# Reading a Nanobody Interface on a Gualtarvirus Phage Protein

The target, a phage protein from Gualtarvirus (possibly one domain of it): MYAYAVVYKDKDGYVEYVKNPDTDSYMLYDNNQTAQKAVSFIKEYYKNLLKPKVITKRRFFKKEIIYERIPDVLRNQYKNILNTITVKKVSIL

The starting binder, a nanobody of 114 residues: QVQLVESGGGLVQAEGSLRLSCLVSGDISRPPDLGWYRQAPGKQREFVARIILVLGPEYADSVRGRFTISKDNSKKTLYLQMGSLQPEDTAVYYCRLQSGRDYWGQGTQVTVSS

Here is the predicted structure of the unmutated complex.
């Protein structure tokens, strides 16, 4: 009996199983298509995290835009998630 | 149409504790990026803590080990438990929700006396 898990690889190449933060349960699906949709959602989420974020100051009638800078360590972690997040077929009993 | 309402700020002595709450109201079409930022007088607004998908909680180095972020989805509430407070933590604390757009709360004042 098989399930489809959402996984990524840590910095050392070991497989990490992703949990749903709302339920604290592993992201396991009974079909590949649903698992792939979850992976696609996570990829889009991380692409957005990597975009510059506005910390806006507004003064009078002119908008001054200040962007949040992501530390390199975190940026590398986000890129690693984006590059390695995938579906893994797993045996369950 | 998303609204954020912060509460729980106040005056506290150094080494004290406070718990901030952020009630999220309105319709959210996708899981949001929820976090806390703060701004001290004369300083730029800075990141404090957030919860992100997959990796979970992230903290600024200045608060790691002293602050804990959490959420209660049934109450639509984000929390910041602040312990071992120091005068340097004095700031207006803001809740932020990002889900395609940026939403900010009005802010709640935290003042830590020596």
């Amino acid at each position: 009996m098989y399930a489809y898990a959402v996984v990524y690889k840590d910095k050392d190449g070991y497989v990490e199983y992703v949990k749903n933060p709302d339920t604290d349960s592993y992201m396991l699906y009974d079909n590949n298509q649903t698992a792939q949709k979850a992976v696609s959602f996570i990829k889009e989420y991380y692409k957005n995290l990597l975009k510059p974020k506005v910390i806006t100051k507004r003064r009078f009638f002119k908008k001054e835009i200040i962007y949040e800078r992501i530390p390199d360590v975190l940026r590398n972690q986000y890129k690693n998630i984006l590059n390695t997040i995938t579906v893994k077929k797993v045996s369950i009993l | 149409q998303v609204q954020l309402v912060e509460s729980g700020g106040g005056l506290v002595q150094a080494e004290g504790s406070l718990r901030l709450s952020c009630l999220v109201s309105g319709d959210i079409s996708r899981p949001p990026d929820l976090g806390w930022y703060r701004q001290a007088p004369g300083k730029q607004r800075e990141f404090v803590a957030r919860i992100i998908l997959v990796l979970g909680p992230e903290y600024a180095d200045s608060v790691r080990g002293r602050f804990t972020i959490s959420k209660d989805n049934s109450k639509k509430t984000l929390y910041l438990q602040m312990g071992s407070l120091q005068p340097e933590d004095t700031a207006v604390y803001y809740c932020r929700l990002q889900s395609g757009r940026d939403y900010w709360g009005q802010g709640t004042q935290v003042t830590v006396s020596s």

Residues are numbered sequentially along each chain, so the nanobody numbers do not follow an antibody scheme. All structures and all changes in binding described here are computed, not measured.

## The site on the target

The nanobody sits over two helices of the target and a neighbouring loop. One helix offers Phe41, Ile42, Tyr45 and Tyr46, with Lys37 nearby; the other offers Leu74, Tyr78 and Ile81. The loop contributes Pro21 and the acidic Asp22. The surface is therefore largely greasy and aromatic, with charges at its edge.

In the starting model, the binder's CDR2 residues Ile52, Leu53, Val54 and Leu55 cover the greasy centre. Binder Arg30 lies against target Phe41, and binder Lys71 forms a salt bridge with target Asp22.

## CDR1 and CDR2 over the helices

The first variant is Asp33Glu, in CDR1. Asp33 only grazes the target's Tyr45 and Leu49. The variant is superior by the score and becomes the parent sequence. Glu33 keeps the negative charge on a longer side chain, but its contacts are equally slight, so they do not explain the gain.

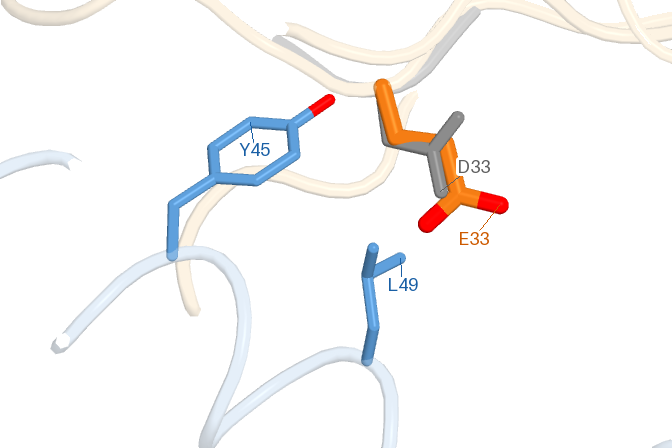
Close-up of Asp33Glu, with the old side chain in gray, the new one in orange, and the target's Tyr45 and Leu49 in blue. Dashes in these pictures mark polar contacts in a single prediction; the text counts only contacts that most of the models share.

Next comes Arg50Tyr/Leu53Ser, in CDR2. Arg50 forms a salt bridge with target Glu68 and a hydrogen bond with Tyr78. Leu53 rests against Pro21, Phe41, Ile42 and Tyr45, while its backbone hydrogen-bonds to Tyr45 and Tyr46. This pair is expected to reduce affinity greatly, and the parent sequence stands. The model gives no reliable placement, so new contacts cannot be read. Loss of Arg50's charge and of Leu53's greasy bulk may both contribute.

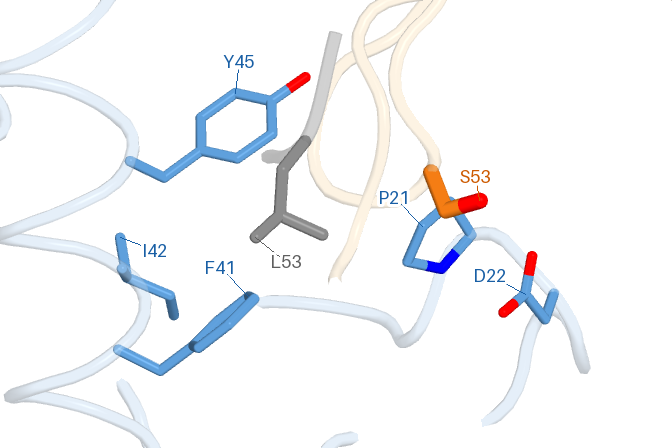
Close-up of Leu53Ser, laid onto the earlier design's pose, near the target's Pro21, Asp22, Phe41, Ile42 and Tyr45.

The variant Pro32Lys/Leu55Val changes both loops. Pro32 makes slight contact with target Tyr45; Leu55 lies against Tyr46, Tyr78 and Ile81. The result is far inferior by the score, and the parent sequence is kept. Again the binder has no trustworthy pose. A charged lysine beside a greasy patch is one plausible problem, and the shorter valine another; the pair cannot separate them.

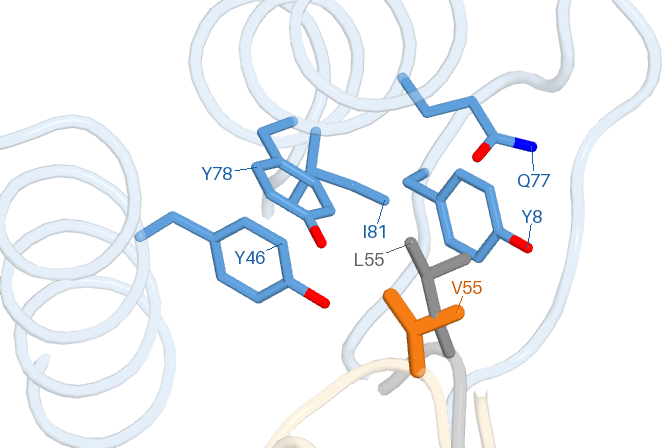
Close-up of Leu55Val, laid onto the earlier design's pose, near the target's Tyr8, Tyr46, Gln77, Tyr78 and Ile81.

Position 32 changes again in Pro32Leu/Leu53Val, starting from the same slight Pro32 contact and the broad Leu53 contacts already described. This variant is expected to enhance affinity by a large margin, and it becomes the parent sequence. Leu32 now meets Phe41, Ile42 and Tyr45. Val53 keeps Pro21 and Ile42, and its backbone keeps the hydrogen bond to Tyr46. The binder also shifts: Pro31 moves from Phe41 to Asn20 and Pro21, Arg30 comes near the like-charged Lys37, and framework Tyr37 loses Glu68. Leucine's greasy side chain probably suits this patch, though the two replacements were not tested apart.

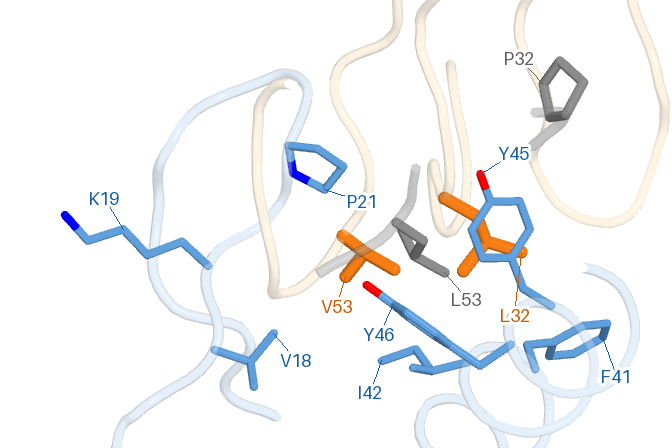
Close-up of Pro32Leu/Leu53Val near the target's Val18, Lys19, Pro21, Phe41, Ile42, Tyr45 and Tyr46.

In Leu32Met/Leu55Ile, both replacements stay nonpolar. Leu32 touches Phe41, Ile42 and Tyr45, and Leu55 touches Tyr46, Tyr78 and Ile81. Even so, affinity is expected to fall sharply, and the parent sequence is unchanged. Met32 keeps all its predecessor's contacts and Ile55 even adds Gln77, while Pro31 and Leu34 lose Pro21. The direct contacts do not account for so large a drop.

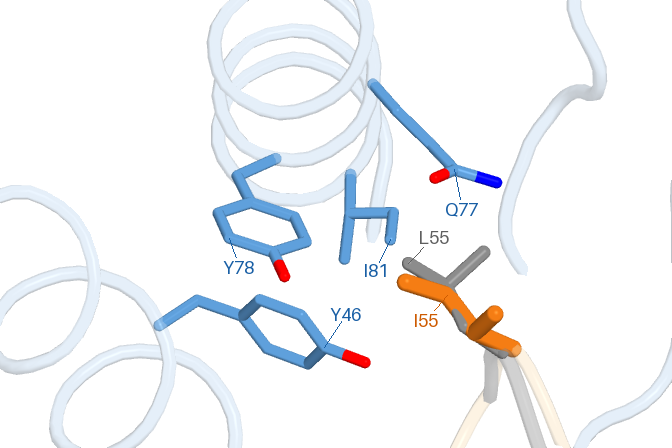
Close-up of Leu55Ile near the target's Tyr46, Gln77, Tyr78 and Ile81.

## The loop edge and the arginine at position 50

The variant Pro31Gly/Ile51Lys turns to the target's loop. Pro31 touches Asn20, Pro21 and Asp22, whereas Ile51 just reaches Pro21. By the score the variant is far inferior, and the parent sequence remains. Gly31 retains only faint contact with Asn20 and Pro21, as expected without a side chain. Lys51 gains Pro21, but Leu34 loses it and Leu55 loses Tyr46. Which replacement does the damage is unresolved.

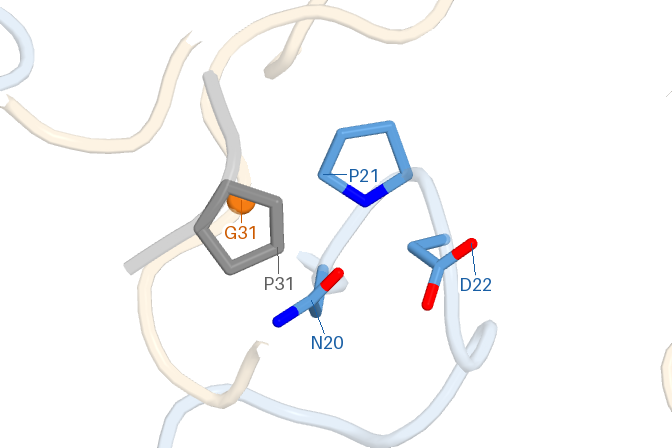
Close-up of Pro31Gly near the target's Asn20, Pro21 and Asp22.

Arg30Tyr/Leu32Gln replaces two CDR1 residues. Arg30 lies on Phe41 but close to Lys37, another positive charge; Leu32 holds its patch of Phe41, Ile42 and Tyr45. The pair is expected to reduce affinity greatly, so the parent sequence is retained. No dependable pose emerges. Polar glutamine in a greasy patch is a likely liability, which could hide any benefit from removing the arginine's charge.

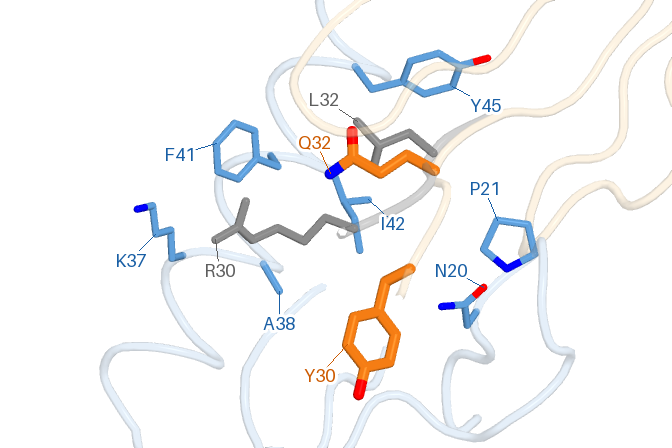
Close-up of Arg30Tyr/Leu32Gln, laid onto the earlier design's pose, near the target's Asn20, Pro21, Lys37, Ala38, Phe41, Ile42 and Tyr45.

Arg50Val is a single replacement. In the present parent sequence, Arg50 makes only light contact with Tyr45, Leu49 and Tyr78. The variant is nevertheless far inferior by the score, and is not carried forward. Val50 meets Leu74, but the binder shifts: Arg30 pairs with Asp22, and Pro31 exchanges Asn20 for Phe41 and Tyr45. Losing a long, positively charged side chain may matter here, although the light contacts alone would not have predicted it.

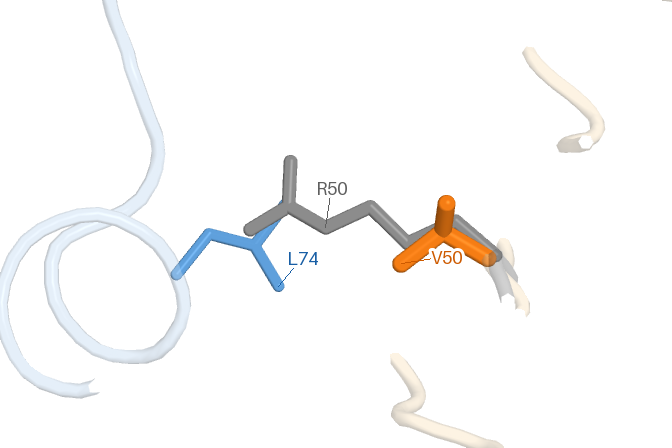
Close-up of Arg50Val, with the old binder laid onto the new pose, near the target's Leu74.

## CDR3 and its neighbours

Glu58Asp/Gln98Leu pairs a CDR2 replacement with one in CDR3. Glu58 hydrogen-bonds to target Tyr78, and Gln98 brushes Tyr45. Predicted affinity is essentially unchanged, and the parent sequence stays in place. The shorter Asp58 loses the hydrogen bond and only grazes Tyr78, while the greasy Leu98 settles against Tyr45. A small loss and a small gain may cancel, but the pair cannot show this.

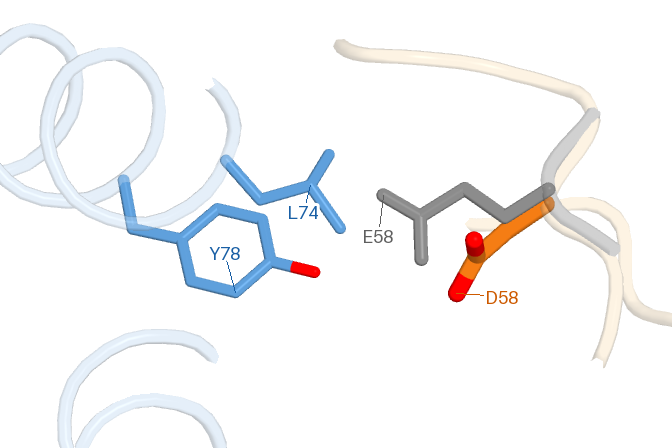
Close-up of Glu58Asp near the target's Leu74 and Tyr78.

The variant Leu32His/Gly100Arg revisits CDR1 and adds a CDR3 replacement. Leu32 still covers Phe41, Ile42 and Tyr45; Gly100 has no lasting contact with the target. A large reduction in affinity is expected, and the parent sequence holds. The modelled complex is too uncertain to give new contacts. Histidine is more polar than leucine, a probable mismatch with this patch, but the bulky, charged Arg100 may also be at fault.

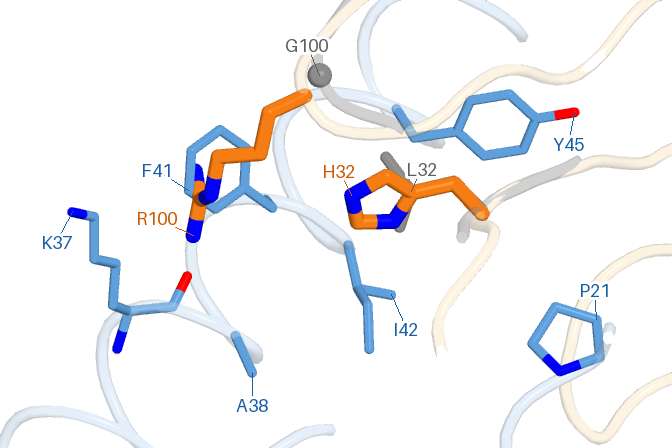
Close-up of Leu32His/Gly100Arg, laid onto the earlier design's pose, near the target's Pro21, Lys37, Ala38, Phe41, Ile42 and Tyr45.

Arg50Ser/Ile52Leu returns to CDR2, where Arg50 has its light contacts and Ile52 lies against Tyr45 and Tyr46. The variant is far inferior by the score; the parent sequence does not change. Its placement cannot be trusted. Serine, like valine before it, lacks the arginine's charge and length, which may be the larger problem, since Leu52 remains greasy.

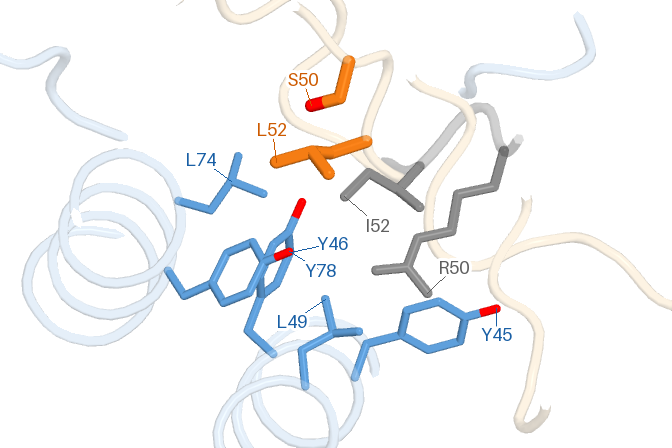
Close-up of Arg50Ser/Ile52Leu near the target's Tyr45, Tyr46, Leu49, Leu74 and Tyr78.

Arg30Phe/Gly100Ser joins CDR1 and CDR3. Arg30 touches Phe41 with Lys37 close by, and Gly100 has no lasting contact. The variant is expected to enhance affinity, and it becomes the parent sequence. Phe30 spreads over Tyr29, Thr34, Lys37, Ala38 and Phe41; Ser100 reaches Phe41, and Gln98 gains Tyr45, while Val54 loses Tyr46. Replacing a positive charge near Lys37 with a greasy ring is a reasonable explanation, though Ser100 may share the credit.

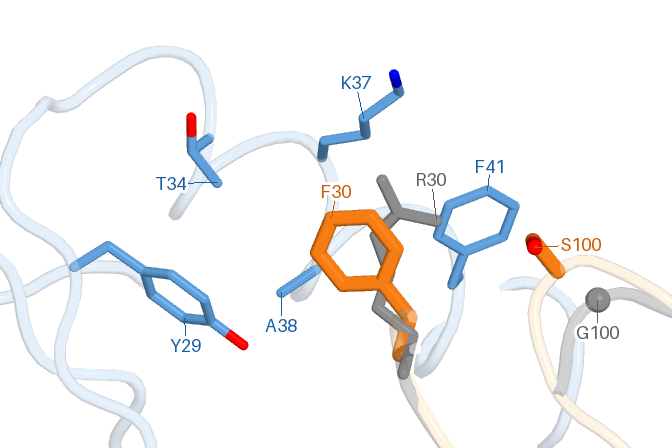
Close-up of Arg30Phe/Gly100Ser near the target's Tyr29, Thr34, Lys37, Ala38 and Phe41.

## CDR2 and the loop once more

In Arg50Leu/Ile52Tyr, the old residues are the lightly touching Arg50 and Ile52, which rests on Tyr45 and Tyr46. Affinity is expected to drop steeply, leaving the parent sequence as it was. No reliable pose is available. Leu50 is long but uncharged, so loss of the positive charge again fits; the much larger Tyr52 could also be hard to accommodate.

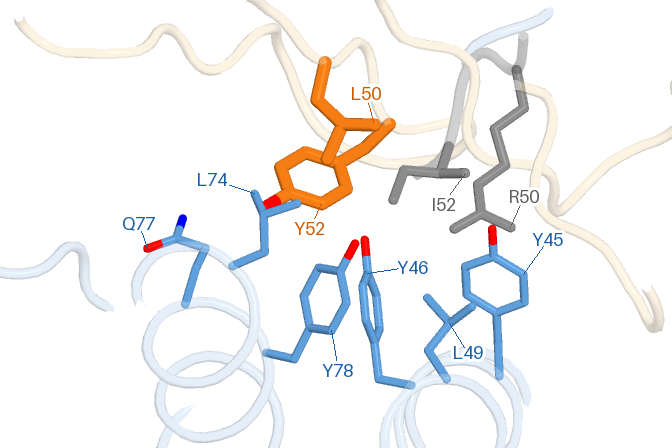
Close-up of Arg50Leu/Ile52Tyr near the target's Tyr45, Tyr46, Leu49, Leu74, Gln77 and Tyr78.

Ile51Thr tests a residue that only skims target Pro21. By the score it is neither superior nor inferior to any meaningful degree, and it is not adopted. Thr51 has no lasting contact with the target. With so little contact to lose, a neutral result is unsurprising.

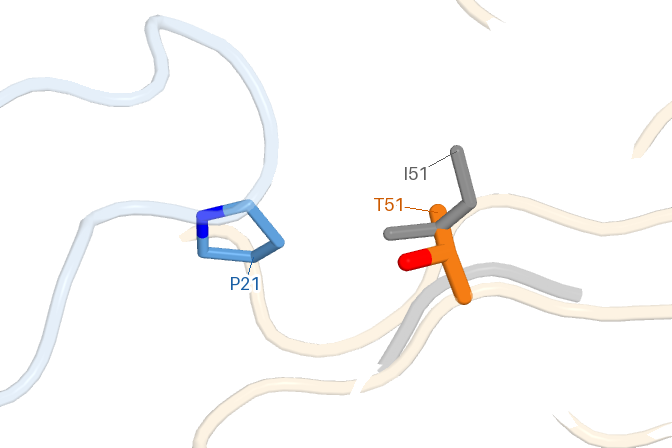
Close-up of Ile51Thr near the target's Pro21.

Pro31Leu/Leu32Asn alters adjacent CDR1 residues: Pro31 on Asn20, Pro21 and Asp22, and Leu32 on Phe41, Ile42 and Tyr45. The variant is far inferior by the score, and the parent sequence persists. Leu31 turns up on Phe41, but Asn32 finds no lasting contact. The binder shifts, and Phe30 leaves Tyr29, Thr34 and Lys37 for Asn20 and Met27, with its backbone hydrogen-bonding to Asp22. Polar Asn32 is probably a poor substitute in the greasy patch, though Leu31 may contribute.

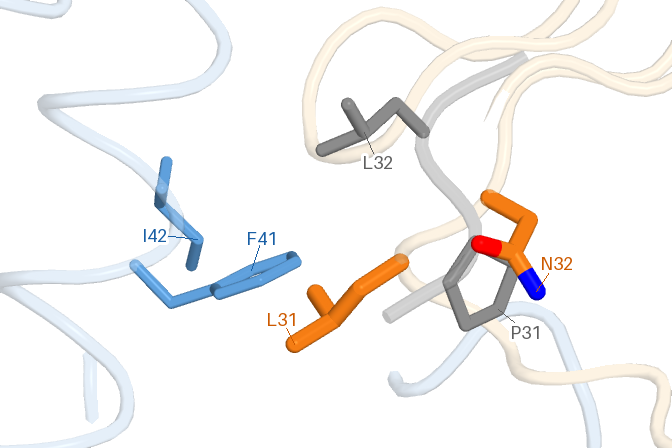
Close-up of Pro31Leu/Leu32Asn, with the old binder laid onto the new pose, near the target's Phe41 and Ile42.

Leu34Phe enlarges a CDR1 residue that touches Pro21 and Asp22. Predicted affinity is about level, and the parent sequence stays. Phe34 keeps the same two contacts, and framework Asn73 gains one with Asp22. The preserved contacts are consistent with the small effect.

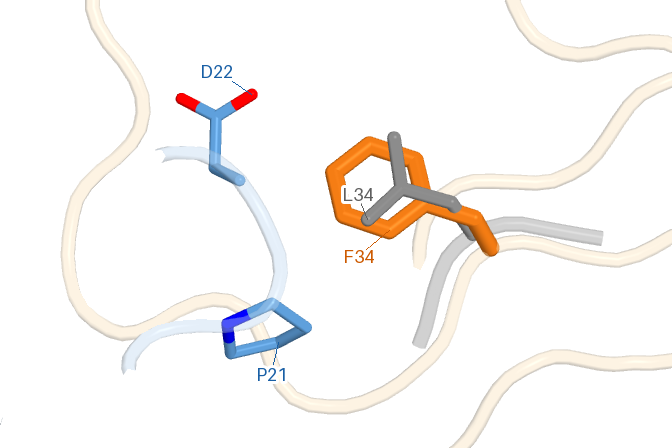
Close-up of Leu34Phe near the target's Pro21 and Asp22.

Val54Tyr/Leu55Ile alters neighbours in CDR2. Val54 fits against Tyr8, Val18 and Ile81; Leu55 covers Tyr46, Tyr78 and Ile81. The pair is expected to reduce affinity greatly and is set aside. Its pose is unreliable. Tyrosine may be too large for valine's place, but Ile55 is a second suspect.

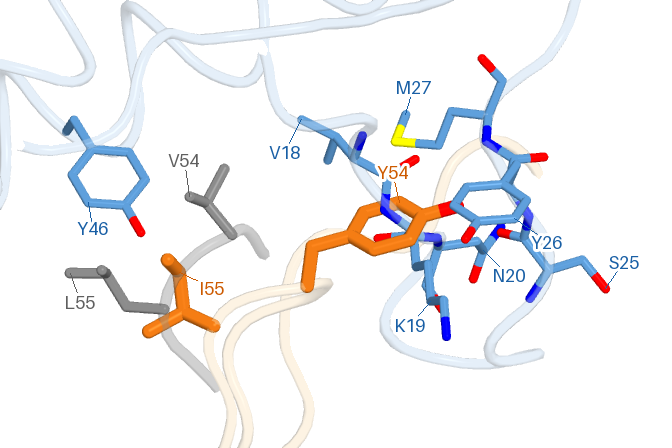
Close-up of Val54Tyr/Leu55Ile, laid onto the earlier design's pose, near the target's Val18, Lys19, Asn20, Ser25, Tyr26, Met27 and Tyr46.

Val54Trp changes position 54 alone, with the same contacts at stake. It too is far inferior by the score, so the parent sequence survives. No firm pose is found. Because nothing else changes, the loss belongs to this replacement, and excessive bulk is the simplest inference.

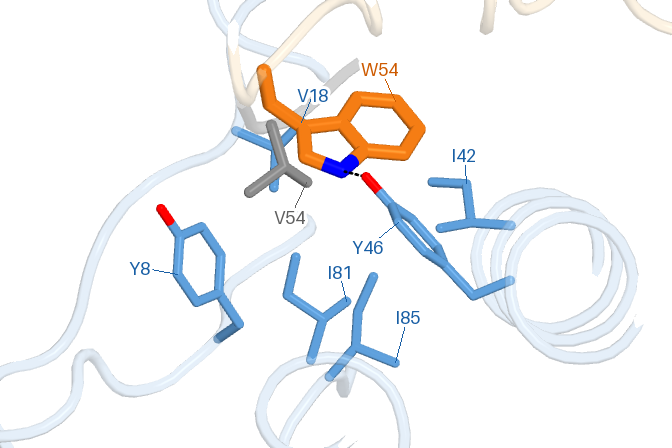
Close-up of Val54Trp near the target's Tyr8, Val18, Ile42, Tyr46, Ile81 and Ile85.

Ile28Leu/Val53Trp combines a CDR1 residue that skims Asp22 with Val53, which touches Pro21 and Ile42 and hydrogen-bonds to Tyr46 through its backbone. A large loss of affinity is expected, and the parent sequence is kept. Leu28 behaves much as before. Trp53 keeps the old contacts, adds Val18 and Met27, and hydrogen-bonds to the backbone of Lys19. Yet Phe30 loses Tyr29 and Thr34, and Pro31 loses Asn20. The large ring may disturb its neighbours; more contacts do not guarantee a better prediction.

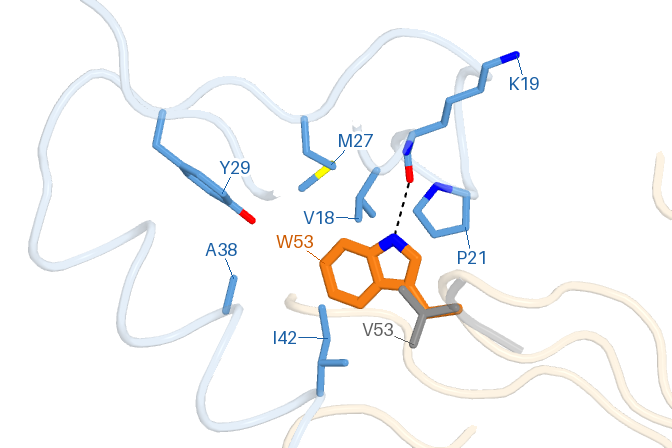
Close-up of Val53Trp near the target's Val18, Lys19, Pro21, Met27, Tyr29, Ala38 and Ile42.

## What this target wants from a binder

The best design overall is the parent sequence that carries Arg30Phe, Pro32Leu, Asp33Glu, Leu53Val and Gly100Ser: QVQLVESGGGLVQAEGSLRLSCLVSGDISFPLELGWYRQAPGKQREFVARIIVVLGPEYADSVRGRFTISKDNSKKTLYLQMGSLQPEDTAVYYCRLQSSRDYWGQGTQVTVSS

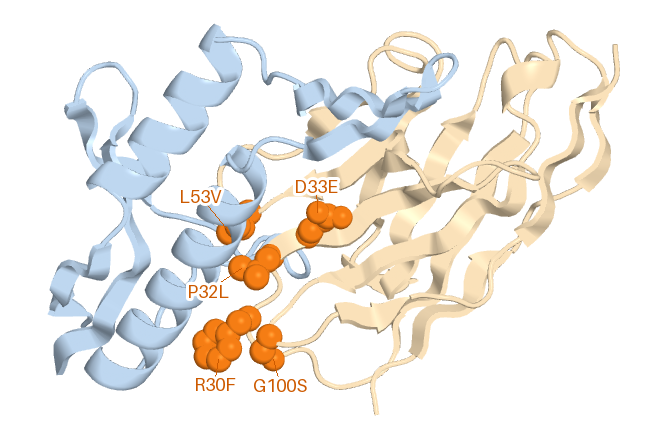
The whole final complex, with the target in pale blue, the binder in pale orange, and the side chains that differ from the start shown as orange spheres.

It is far superior to the starting binder by the score, and its interface is modelled with confidence. The predictions favor a greasy CDR1 and CDR2 surface against the target's helices, with compact side chains at its centre.

At binder position 32, leucine suits Phe41, Ile42 and Tyr45. Lysine, glutamine, histidine and asparagine all accompany large predicted losses, as does methionine, though always beside a second replacement. At position 30, phenylalanine looks favorable near Lys37; tyrosine was tried only alongside Leu32Gln, so it remains unsettled. Proline at 31 is worth keeping against the loop, since both variants that replace it fare far worse, again in pairs. Glutamate at 33 is favored over aspartate, and in the best model it hydrogen-bonds to Tyr45.

In CDR2, arginine at 50 deserves protection: tyrosine, valine, serine and leucine all do far worse, and valine does so alone. Valine at 54 should stay small, as tryptophan alone shows. Valine also serves at 53, where serine and tryptophan appear only in much poorer pairs. Leucine at 55 is the safer choice over valine or isoleucine, though neither was tested singly.

Positions 34 and 51 have more freedom: Leu34Phe and Ile51Thr are nearly neutral, but Ile51Lys appears in a much poorer pair. Glu58Asp and Gln98Leu are tolerated together. At the edge, Lys71 pairs with Asp22 and Asn73 hydrogen-bonds to the backbone of Thr23; neither was varied, so keeping them is a cautious choice. Above all, the predictions advise against polar side chains in the position 32 patch and oversized ones at position 54.